The binder covered a surface of GemA, a protein from Hyphomicrobiales, formed by its extended N-terminal segment, the end of one helix and the first turns of the next. All structures and binding outcomes described here came from computation, and none was tested by experiment.

Target sequence: MARPKTIIPISNKQIALLHVAKRELGLTEEDDRAILARYGGCESASDLEAFGFQNVMKYMTALGFRSNWTKRTFGARPAMATPAQVDLIRRLWRQFSGKDDAGDMELNKWLNRFHKVSALRFVNDRKAAKAISALKAMVARQVK

Starting sequence of the 63-residue minibinder: MTTKEKLYAIFLKAKEEVPADDESVKKFLKTDDGKEFKKLFRKLYPGQTDEDIKDNFVNVLNQ

Predicted starting complex, target first:
């Protein structure tokens, strides 16, 4: 007799995110087990299911965890470039420059010279749209 | 069937019918199936509010 299909396991990416959260929050193994038991309904991250994972991540966020992508893209800020705009500006700059730009050093020089903003963090929503348009044109003029 | 099996059975059925937006999930959770889902959910994950359960449901739908 076949057993019913009832469980939605979490992905390896989601498991990896839990390990990142544990490390960044400085959680001990005891803390991790307690959080999994209370919010995840399990003893190990490998036994987490979809609903338990969401409960655990909600708690991790309440403790101050922010994903690497959110941190790198400065989060949601009123009237400022959105995380998606920040990410796109960086991707277009890498495509244009052909190299990794550690700490946005060359990108920030470009932003300062042509958009009068000292760093990507300070680009507002209006300037982000202008920068994206300019970068798209710059990339389109390249032949590689 | 275990509590967990019943919970996911309700979810998988709802997944086929309920749009993955906040208001649609909120409406579903007011139905008889939705009320049973919340009862089972709290049995597995104590201390969760109706808002918590709705948010969790929406998040899993959008995974």
């Amino acid at each position: 007799m076949a057993r019913p299909k009832t469980i939605i396991p979490i992905s390896n990416k989601q498991i990896a995110l839990l390990h990142v959260a544990k490390r960044e929050l400085g959680l001990t193994e005891e803390d991790d087990r307690a959080i999994l038991a209370r919010y995840g309904g399990c003893e190990s991250a490998s036994d987490l299911e979809a609903f338990g994972f969401q409960n655990v991540m909600k708690y991790m966020t309440a403790l101050g965890f922010r994903s690497n992508w959110t941190k790198r893209t400065f989060g949601a800020r009123p009237a400022m470039a959105t995380p998606a705009q920040v990410d796109l500006i960086r991707r277009l700059w890498r495509q244009f420059s052909g190299k990794d730009d550690a700490g946005d050093m060359e990108l920030n020089k470009w932003l300062n010279r042509f958009h009068k903003v000292s760093a990507l963090r300070f680009v507002n929503d209006r300037k982000a749209a202008k920068a994206i348009s300019a970068l798209k044109a710059m990339v389109a003029r390249q032949v590689k | 069937m275990t509590t967990k099996e019943k919970l996911y059975a309700i979810f998988l059925k709802a997944k086929e019918e309920v749009p993955a937006d906040d208001e649609s999930v909120k409406k579903f959770l007011k139905t008889d199936d939705g009320k049973e889902f919340k009862k089972l959910f709290r049995k597995l994950y104590p201390g969760q509010t109706d808002e918590d359960i709705k948010d969790n449901f929406v998040n899993v739908l959008n995974q």

In the starting model, binder residues Leu7, Tyr8, Phe11, Phe37, Phe41, Tyr45, Asn56 and Val60 surrounded target Phe51. The binder's fourth helix also made polar contacts with target Gln54, Asn55 and Lys58. Each mutant was compared with the parent sequence, meaning the best design up to that point, and its substitutions were kept only where stated. Residues below belong to the binder unless assigned to the target.

E5L with Y8F was predicted to be strongly deleterious. In the first helix, Glu5 had only grazed target Pro4, whereas Tyr8 had hydrogen-bonded to the backbone of target Ala50 and Phe51. Phenylalanine lacks the hydroxyl needed for those bonds, a possible cause, but the mutant could not be placed reliably on the target.

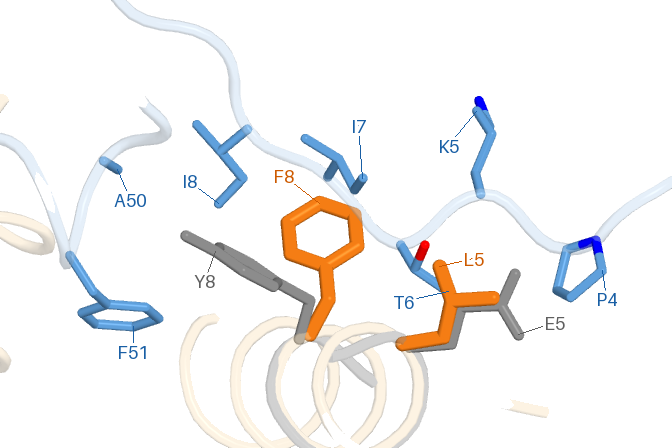
Y8F and E5L overlaid on the parent pose, with old side chains gray, new ones orange and target residues, including Pro4, Ala50 and Phe51, blue. Here and below, any dashes link polar atoms that lie close in one sampled model; some don't hold up in repeat predictions, and the text doesn't count them.

V60T with Q63T was predicted to be neutral. In the fourth helix, Thr60 kept valine's contact with target Phe51 but not with target Ala50, and the terminal residue 63 remained peripheral. Asn59 lost its hydrogen bond to target Gln54. Threonine's resemblance to valine in shape may have preserved enough packing.

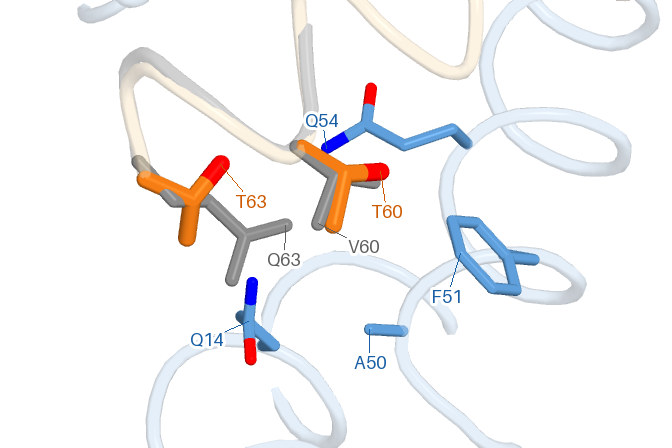
V60T and Q63T with target Gln14, Ala50, Phe51 and Gln54.

The mutant carrying L12Y and P19E was predicted to be beneficial. Leu12, in the first helix, had scarcely reached target Ile8, whereas Tyr12 lay against target Lys5, Thr6 and Ile8 and hydrogen-bonded to the Lys5 backbone. Tyr8 and Tyr45 gained hydrogen bonds to target Glu49, which lost its salt bridge with Lys4. Loop residue 19 made no lasting contact in either form, so Tyr12 seemed the likelier contributor, although it was not tested alone. This mutant became the parent sequence.

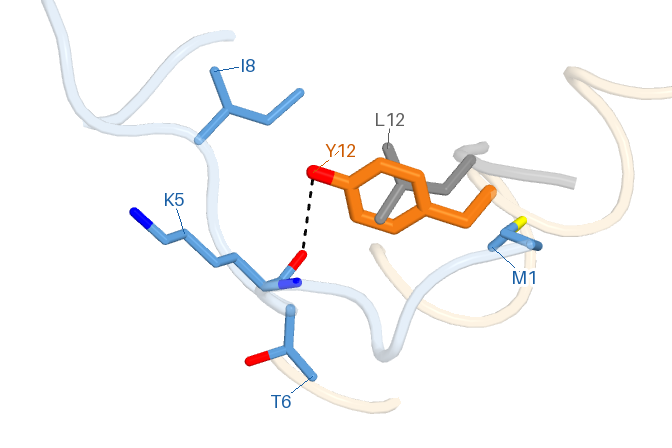
L12Y with target Met1, Lys5, Thr6 and Ile8.

For E5R with N59V, the predicted effect was severely damaging. Asn59, in the fourth helix, had rested against target Gln54 and hydrogen-bonded to it, and Glu5 had brushed target Thr6 and Ile7. Neither replacement held a stable contact, and the binder shifted on the target, perhaps partly because valine could not supply the polar link.

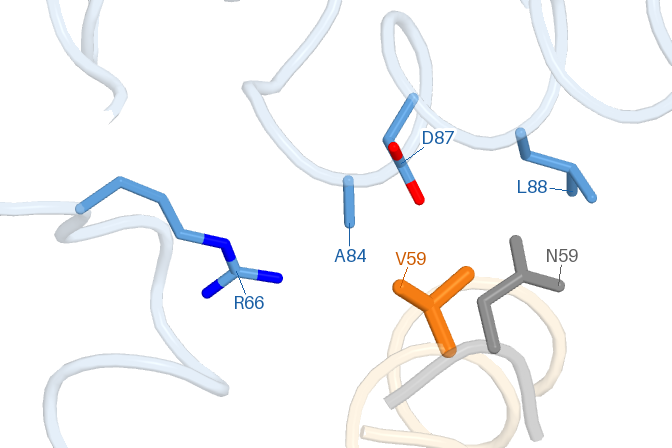
N59V with target Arg66, Ala84, Asp87 and Leu88.

Combining L7Q with N59F was predicted to be deleterious. Leu7, in the first helix, had packed against target Phe51, which Gln7 hardly reached. Phe59 still lay against target Gln54 but without the hydrogen bond, and Asn56 lost its bond to target Asn55. Either the poorer nonpolar cover or the missing polar contacts could have been responsible.

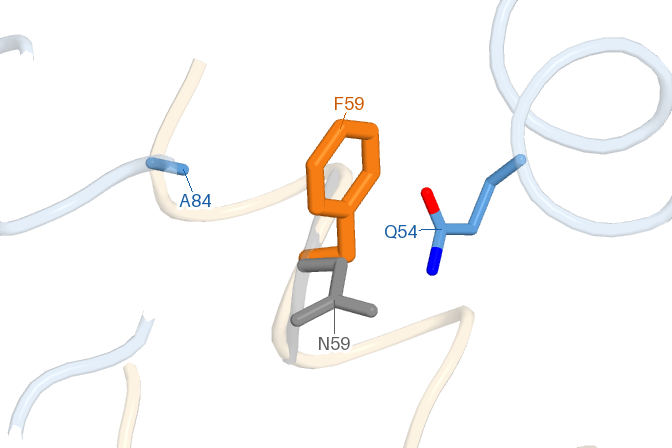
N59F with target Gln54 and Ala84.

N59S and V60F together were predicted to be highly damaging. Ser59 kept the hydrogen bond to target Gln54 but not the packing, and Phe60, like valine, contacted target Ala50 and Phe51. New polar contacts appeared elsewhere, yet Tyr8 lost its packing against target Thr6 and Ile8, and Tyr12 against target Thr6. The bulkier ring may have disturbed the seating of the first helix.

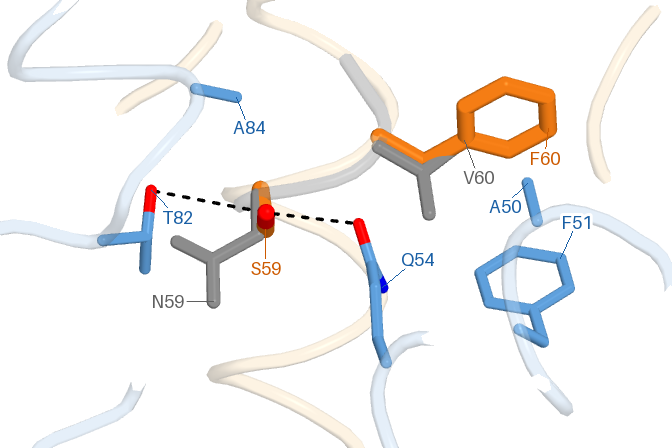
V60F and N59S with target residues including Ala50, Phe51 and Gln54.

The Y12Q and Q63V mutant was predicted to be deleterious. Gln12 only skimmed target Lys5, Thr6 and Ile8, where tyrosine had provided a broad packing face and a backbone hydrogen bond. At the C-terminus, the nonpolar Val63 could not reproduce the hydrogen bond from Gln63 to target Gln14. Both losses plausibly contributed.

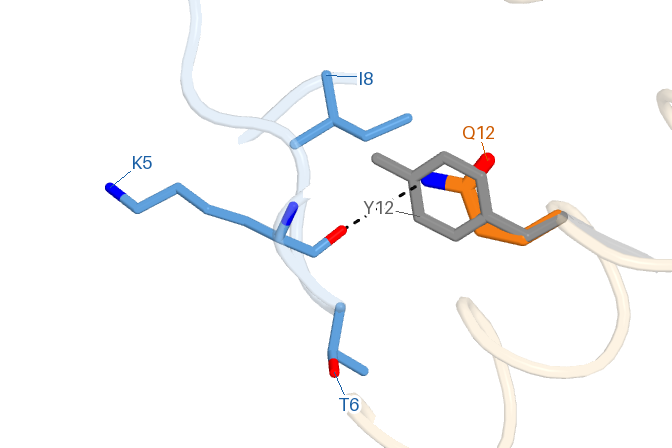
Y12Q with target Lys5, Thr6 and Ile8.

Pairing F41H with Y45R was predicted to be strongly damaging. In the third helix, His41 gave up phenylalanine's contact with target Phe51. In the following loop, Tyr45 had covered target Gly40, Gly41, Phe51 and Gly52. Arg45 kept part of this patch and formed a salt bridge with target Glu49, but Tyr8 and Asn56 lost hydrogen bonds. The new polar contacts apparently did not replace the aromatic packing.

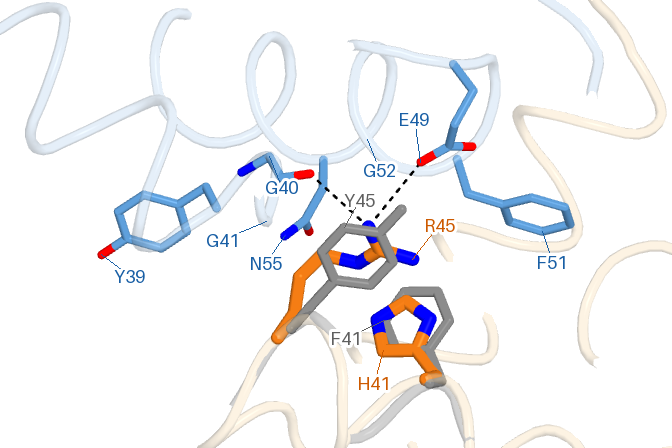
Y45R and F41H with target residues including Gly40, Glu49, Phe51 and Asn55.

Y8R with L44E was predicted to be tolerated, with no clear gain or loss. Arg8 still packed against target Ile7 and Ile8, and traded tyrosine's hydrogen bonds and its contact with target Phe51 for a salt bridge to target Glu49. Tyr12 and Gln63 gained bonds to the target backbone, while Leu7 lost its packing against target Phe51. Residue 44, in the third helix, stayed at the margin near target Gly41. These changes appeared to balance.

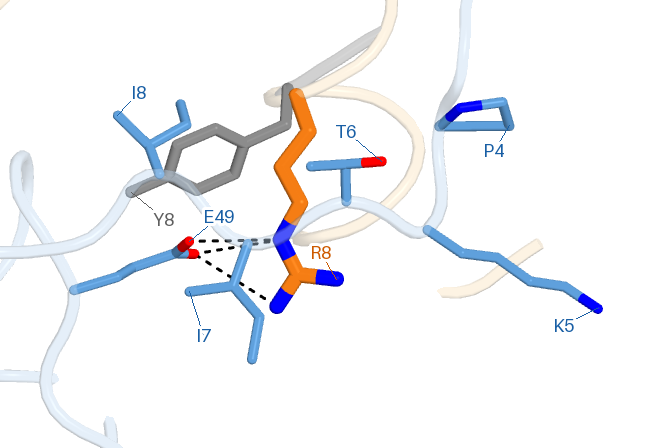
Y8R with target residues including Ile7, Ile8 and Glu49.

Introducing Y8S and Y12Q was predicted to be damaging. Ser8 hydrogen-bonded to the backbone of target Thr6 but lost tyrosine's packing, which had stretched from the target's N-terminal segment to its Phe51. Gln12 retained only a glancing contact with target Ile8. Small or flexible polar groups seemed unable to cover this surface as the rings had.

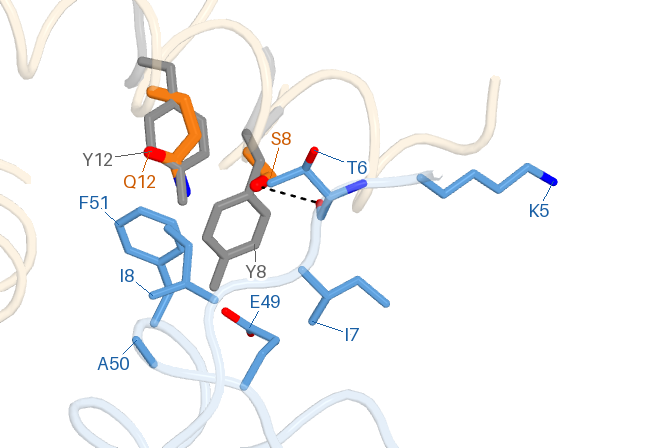
Y8S and Y12Q with target residues including Thr6, Ile8, Glu49 and Phe51.

For L7Y with F37I, the prediction was strongly deleterious. Tyr7 maintained leucine's contact with target Phe51, but Ile37, in the third helix, no longer reached that ring as Phe37 had. Tyr8 also lost its bonds to the backbone of target Ala50 and Phe51. A gap at position 37, crowding at position 7, or both may have distorted the pocket.

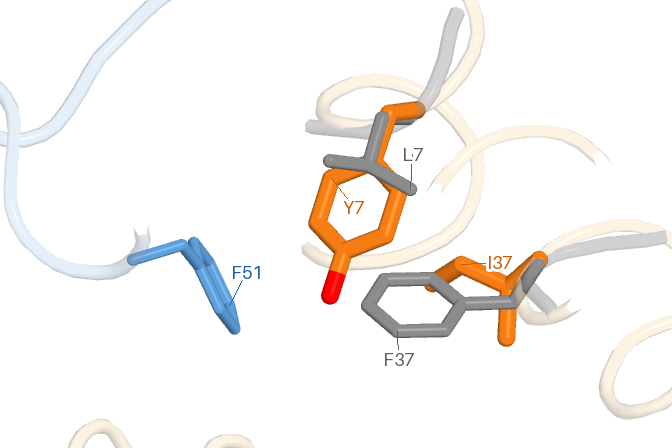
L7Y and F37I with target Phe51.

Y12N with N56Q was predicted to be deleterious. Asn12 hydrogen-bonded to the backbone of target Thr6 but lacked tyrosine's packing. Asn56, in the fourth helix, had bonded to target Asn55 and the backbone of target Phe51, whereas Gln56 merely leaned on target Gln54 and Asn55, and the binder moved. The extra methylene may have carried the amide past its partners.

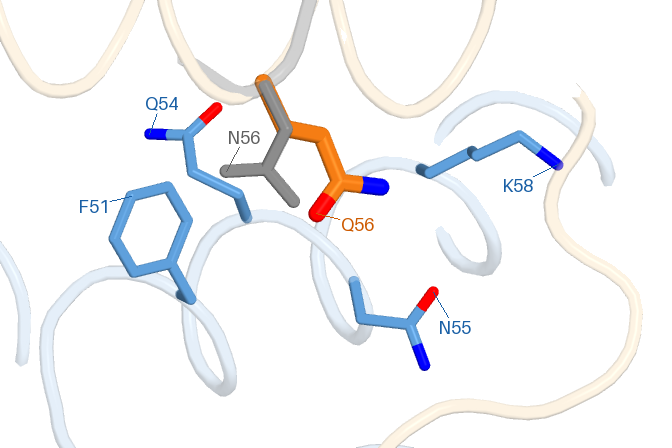
N56Q with target Phe51, Gln54, Asn55 and Lys58.

The mutant combining N56Q and Q63P was predicted to be severely damaging. Gln56 again lacked asparagine's hydrogen bonds and its packing against target Phe51. Pro63 exchanged the bond to target Gln14 for one between its own backbone and target Arg91. The recurring losses suggested that length mattered at position 56, although proline may have added to the cost.

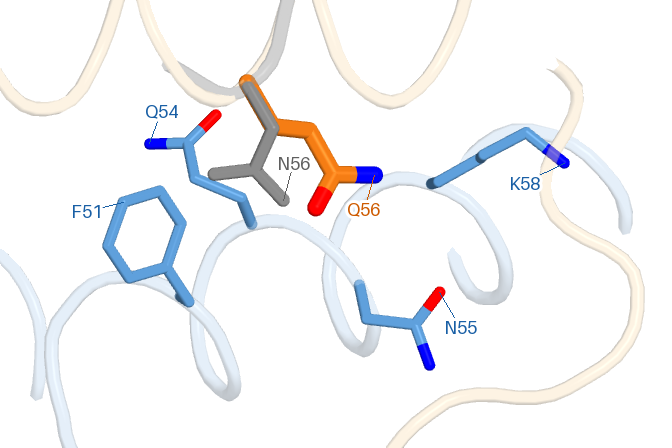
N56Q shown alongside target Phe51, Gln54, Asn55 and Lys58.

Together, E16P and N56E were predicted to be highly deleterious. The contacts explained little: residue 16 had no persistent target partner before or after, and Glu56 kept asparagine's contacts except the bond to the backbone of target Phe51. A carboxylate cannot donate a hydrogen bond and is costly to bury, and proline may separately have disrupted the first helix.

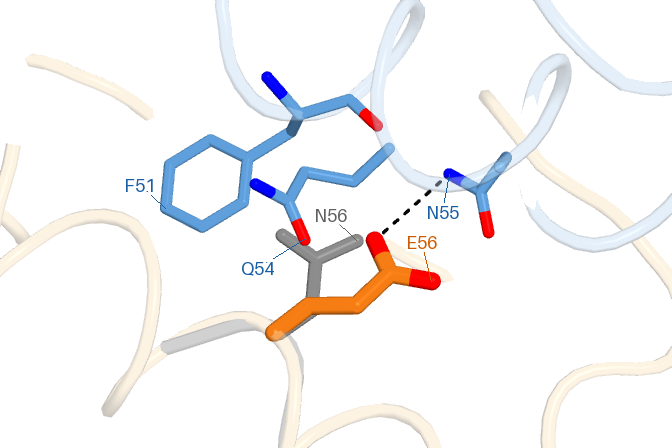
N56E with target Phe51, Gln54 and Asn55.

K4E with F37G was predicted to be strongly damaging, and no dependable model of the complex emerged. Lys4, in the first helix, had lain against target Ile7 and Glu49, and Phe37 against target Phe51. Glutamate might have been repelled by target Glu49, while glycine would be expected to remove a wall of the pocket and loosen the third helix.

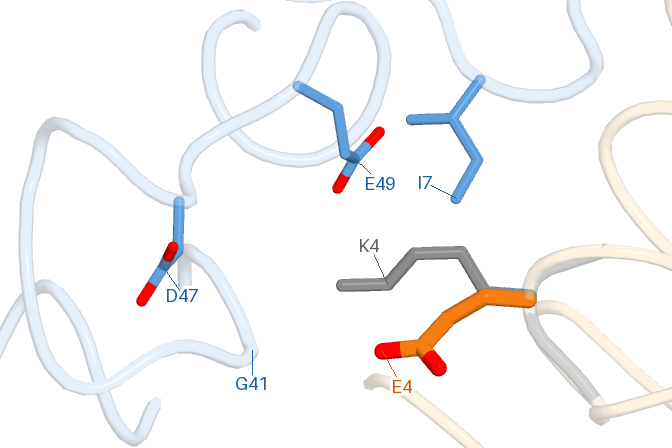
K4E overlaid on the parent pose, with target Ile7, Gly41, Asp47 and Glu49.

For Y8F with F11Y, a deleterious effect was predicted. Phe8 preserved all of tyrosine's packing but lost the hydrogen bonds to target Glu49 and the backbone of target Ala50 and Phe51. One helical turn away, Tyr11 still contacted target Phe51 and also reached target Ile8. This pointed to a need for a polar tip at position 8, though a penalty from the new hydroxyl at position 11 remained possible.

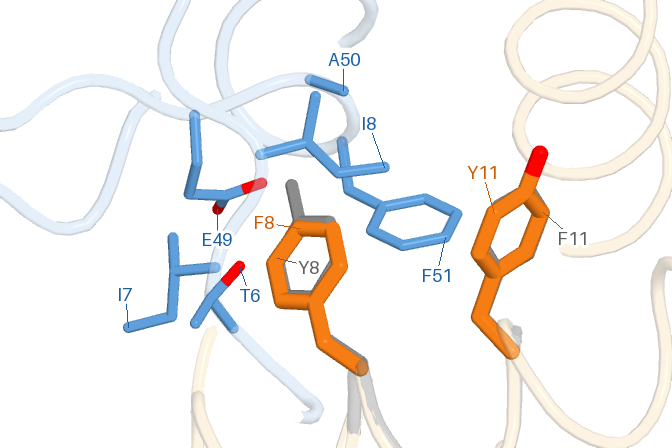
Y8F and F11Y with target residues including Ile8, Glu49, Ala50 and Phe51.

Y8R with L44I was predicted to be advantageous. In place of tyrosine's contacts around target Phe51, Arg8 formed a salt bridge with target Glu49 and hydrogen-bonded to the backbone of target Lys5, while still lying along target Ile7 and Ile8. Tyr12 and Gln63 gained bonds to the backbone of target Ile7 and Pro9, respectively. Ile44, like leucine, only grazed target Gly41. The earlier Arg8 mutant differed solely in having Glu44, so isoleucine was preferred to glutamate there, for reasons its own contacts did not reveal. Both substitutions entered the parent sequence.

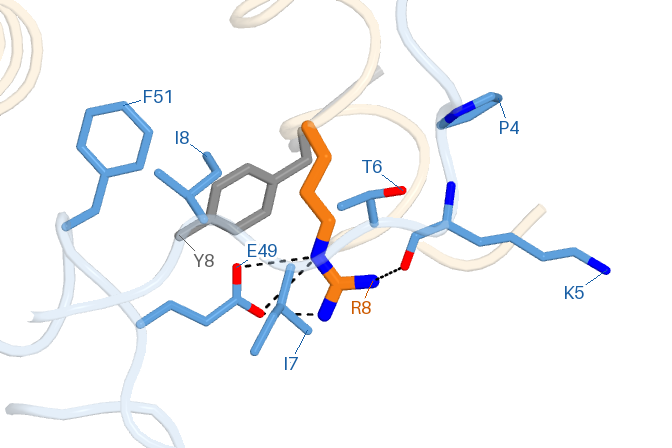
Y8R with target residues including Lys5, Ile7, Ile8 and Glu49.

The E5F and Y45G mutant was predicted to be severely deleterious, and its position on the target was uncertain. Glu5 had rested against target Lys5, while Tyr45 had covered target Gly40, Gly41, Phe51 and Gly52 and bonded to the Gly52 backbone. Removing the ring probably left this patch uncovered, although E5F could also have contributed.

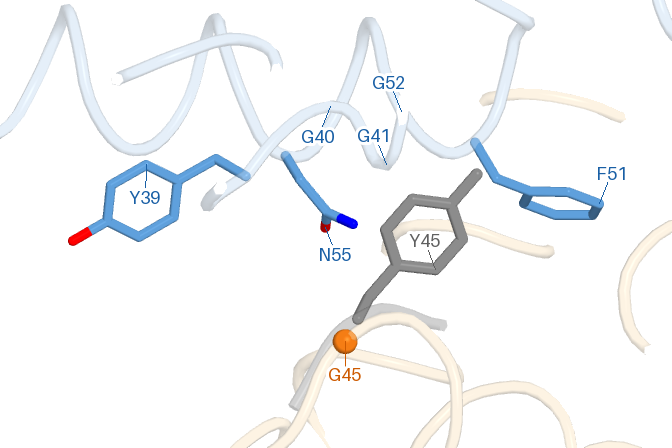
Y45G overlaid on the parent pose, with target residues including Gly40, Gly41, Phe51 and Gly52.

The best design overall carried Y8R, L12Y, P19E and L44I. It was predicted to be far better than the starting design, and its interface was modelled with confidence.

Final sequence: MTTKEKLRAIFYKAKEEVEADDESVKKFLKTDDGKEFKKLFRKIYPGQTDEDIKDNFVNVLNQ

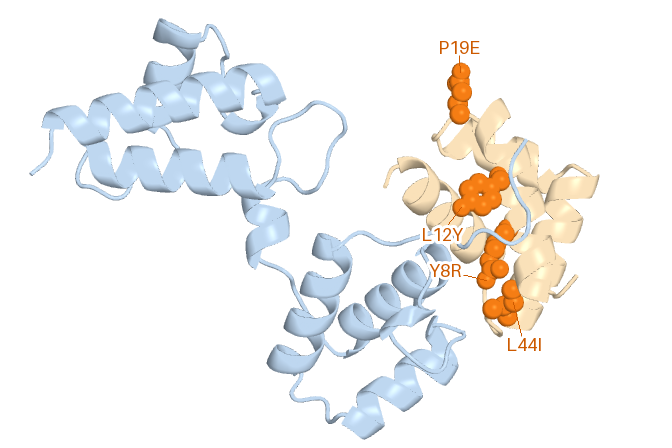
The final complex, with the target pale blue, the binder pale orange and side chains that differ from the start as orange spheres.

Because substitutions came in pairs, the preferences of single positions were largely inferred. The predictions favored a nonpolar pocket around target Phe51, lined in the final design by Phe11, Phe37, Phe41, Tyr45, Phe57 and Val60, with the Tyr45 ring also covering the neighboring target glycines. Beside this pocket they favored short amides, with Asn56 bonding to target Asn55 and the target Phe51 backbone, and Asn59 to target Gln54. Asp52 paired with target Lys58 but was never varied. Along the target's N-terminal segment, they favored tyrosine at position 12 and a large side chain at position 8 able both to pack and to make polar contacts, either tyrosine or, best when paired with Ile44, arginine. They disfavored mutants that replaced the rings at positions 37, 41 and 45 with smaller or more polar groups, enlarged positions 7 or 60, replaced Asn56 or Asn59, or removed the reach or the polar tip of residue 8.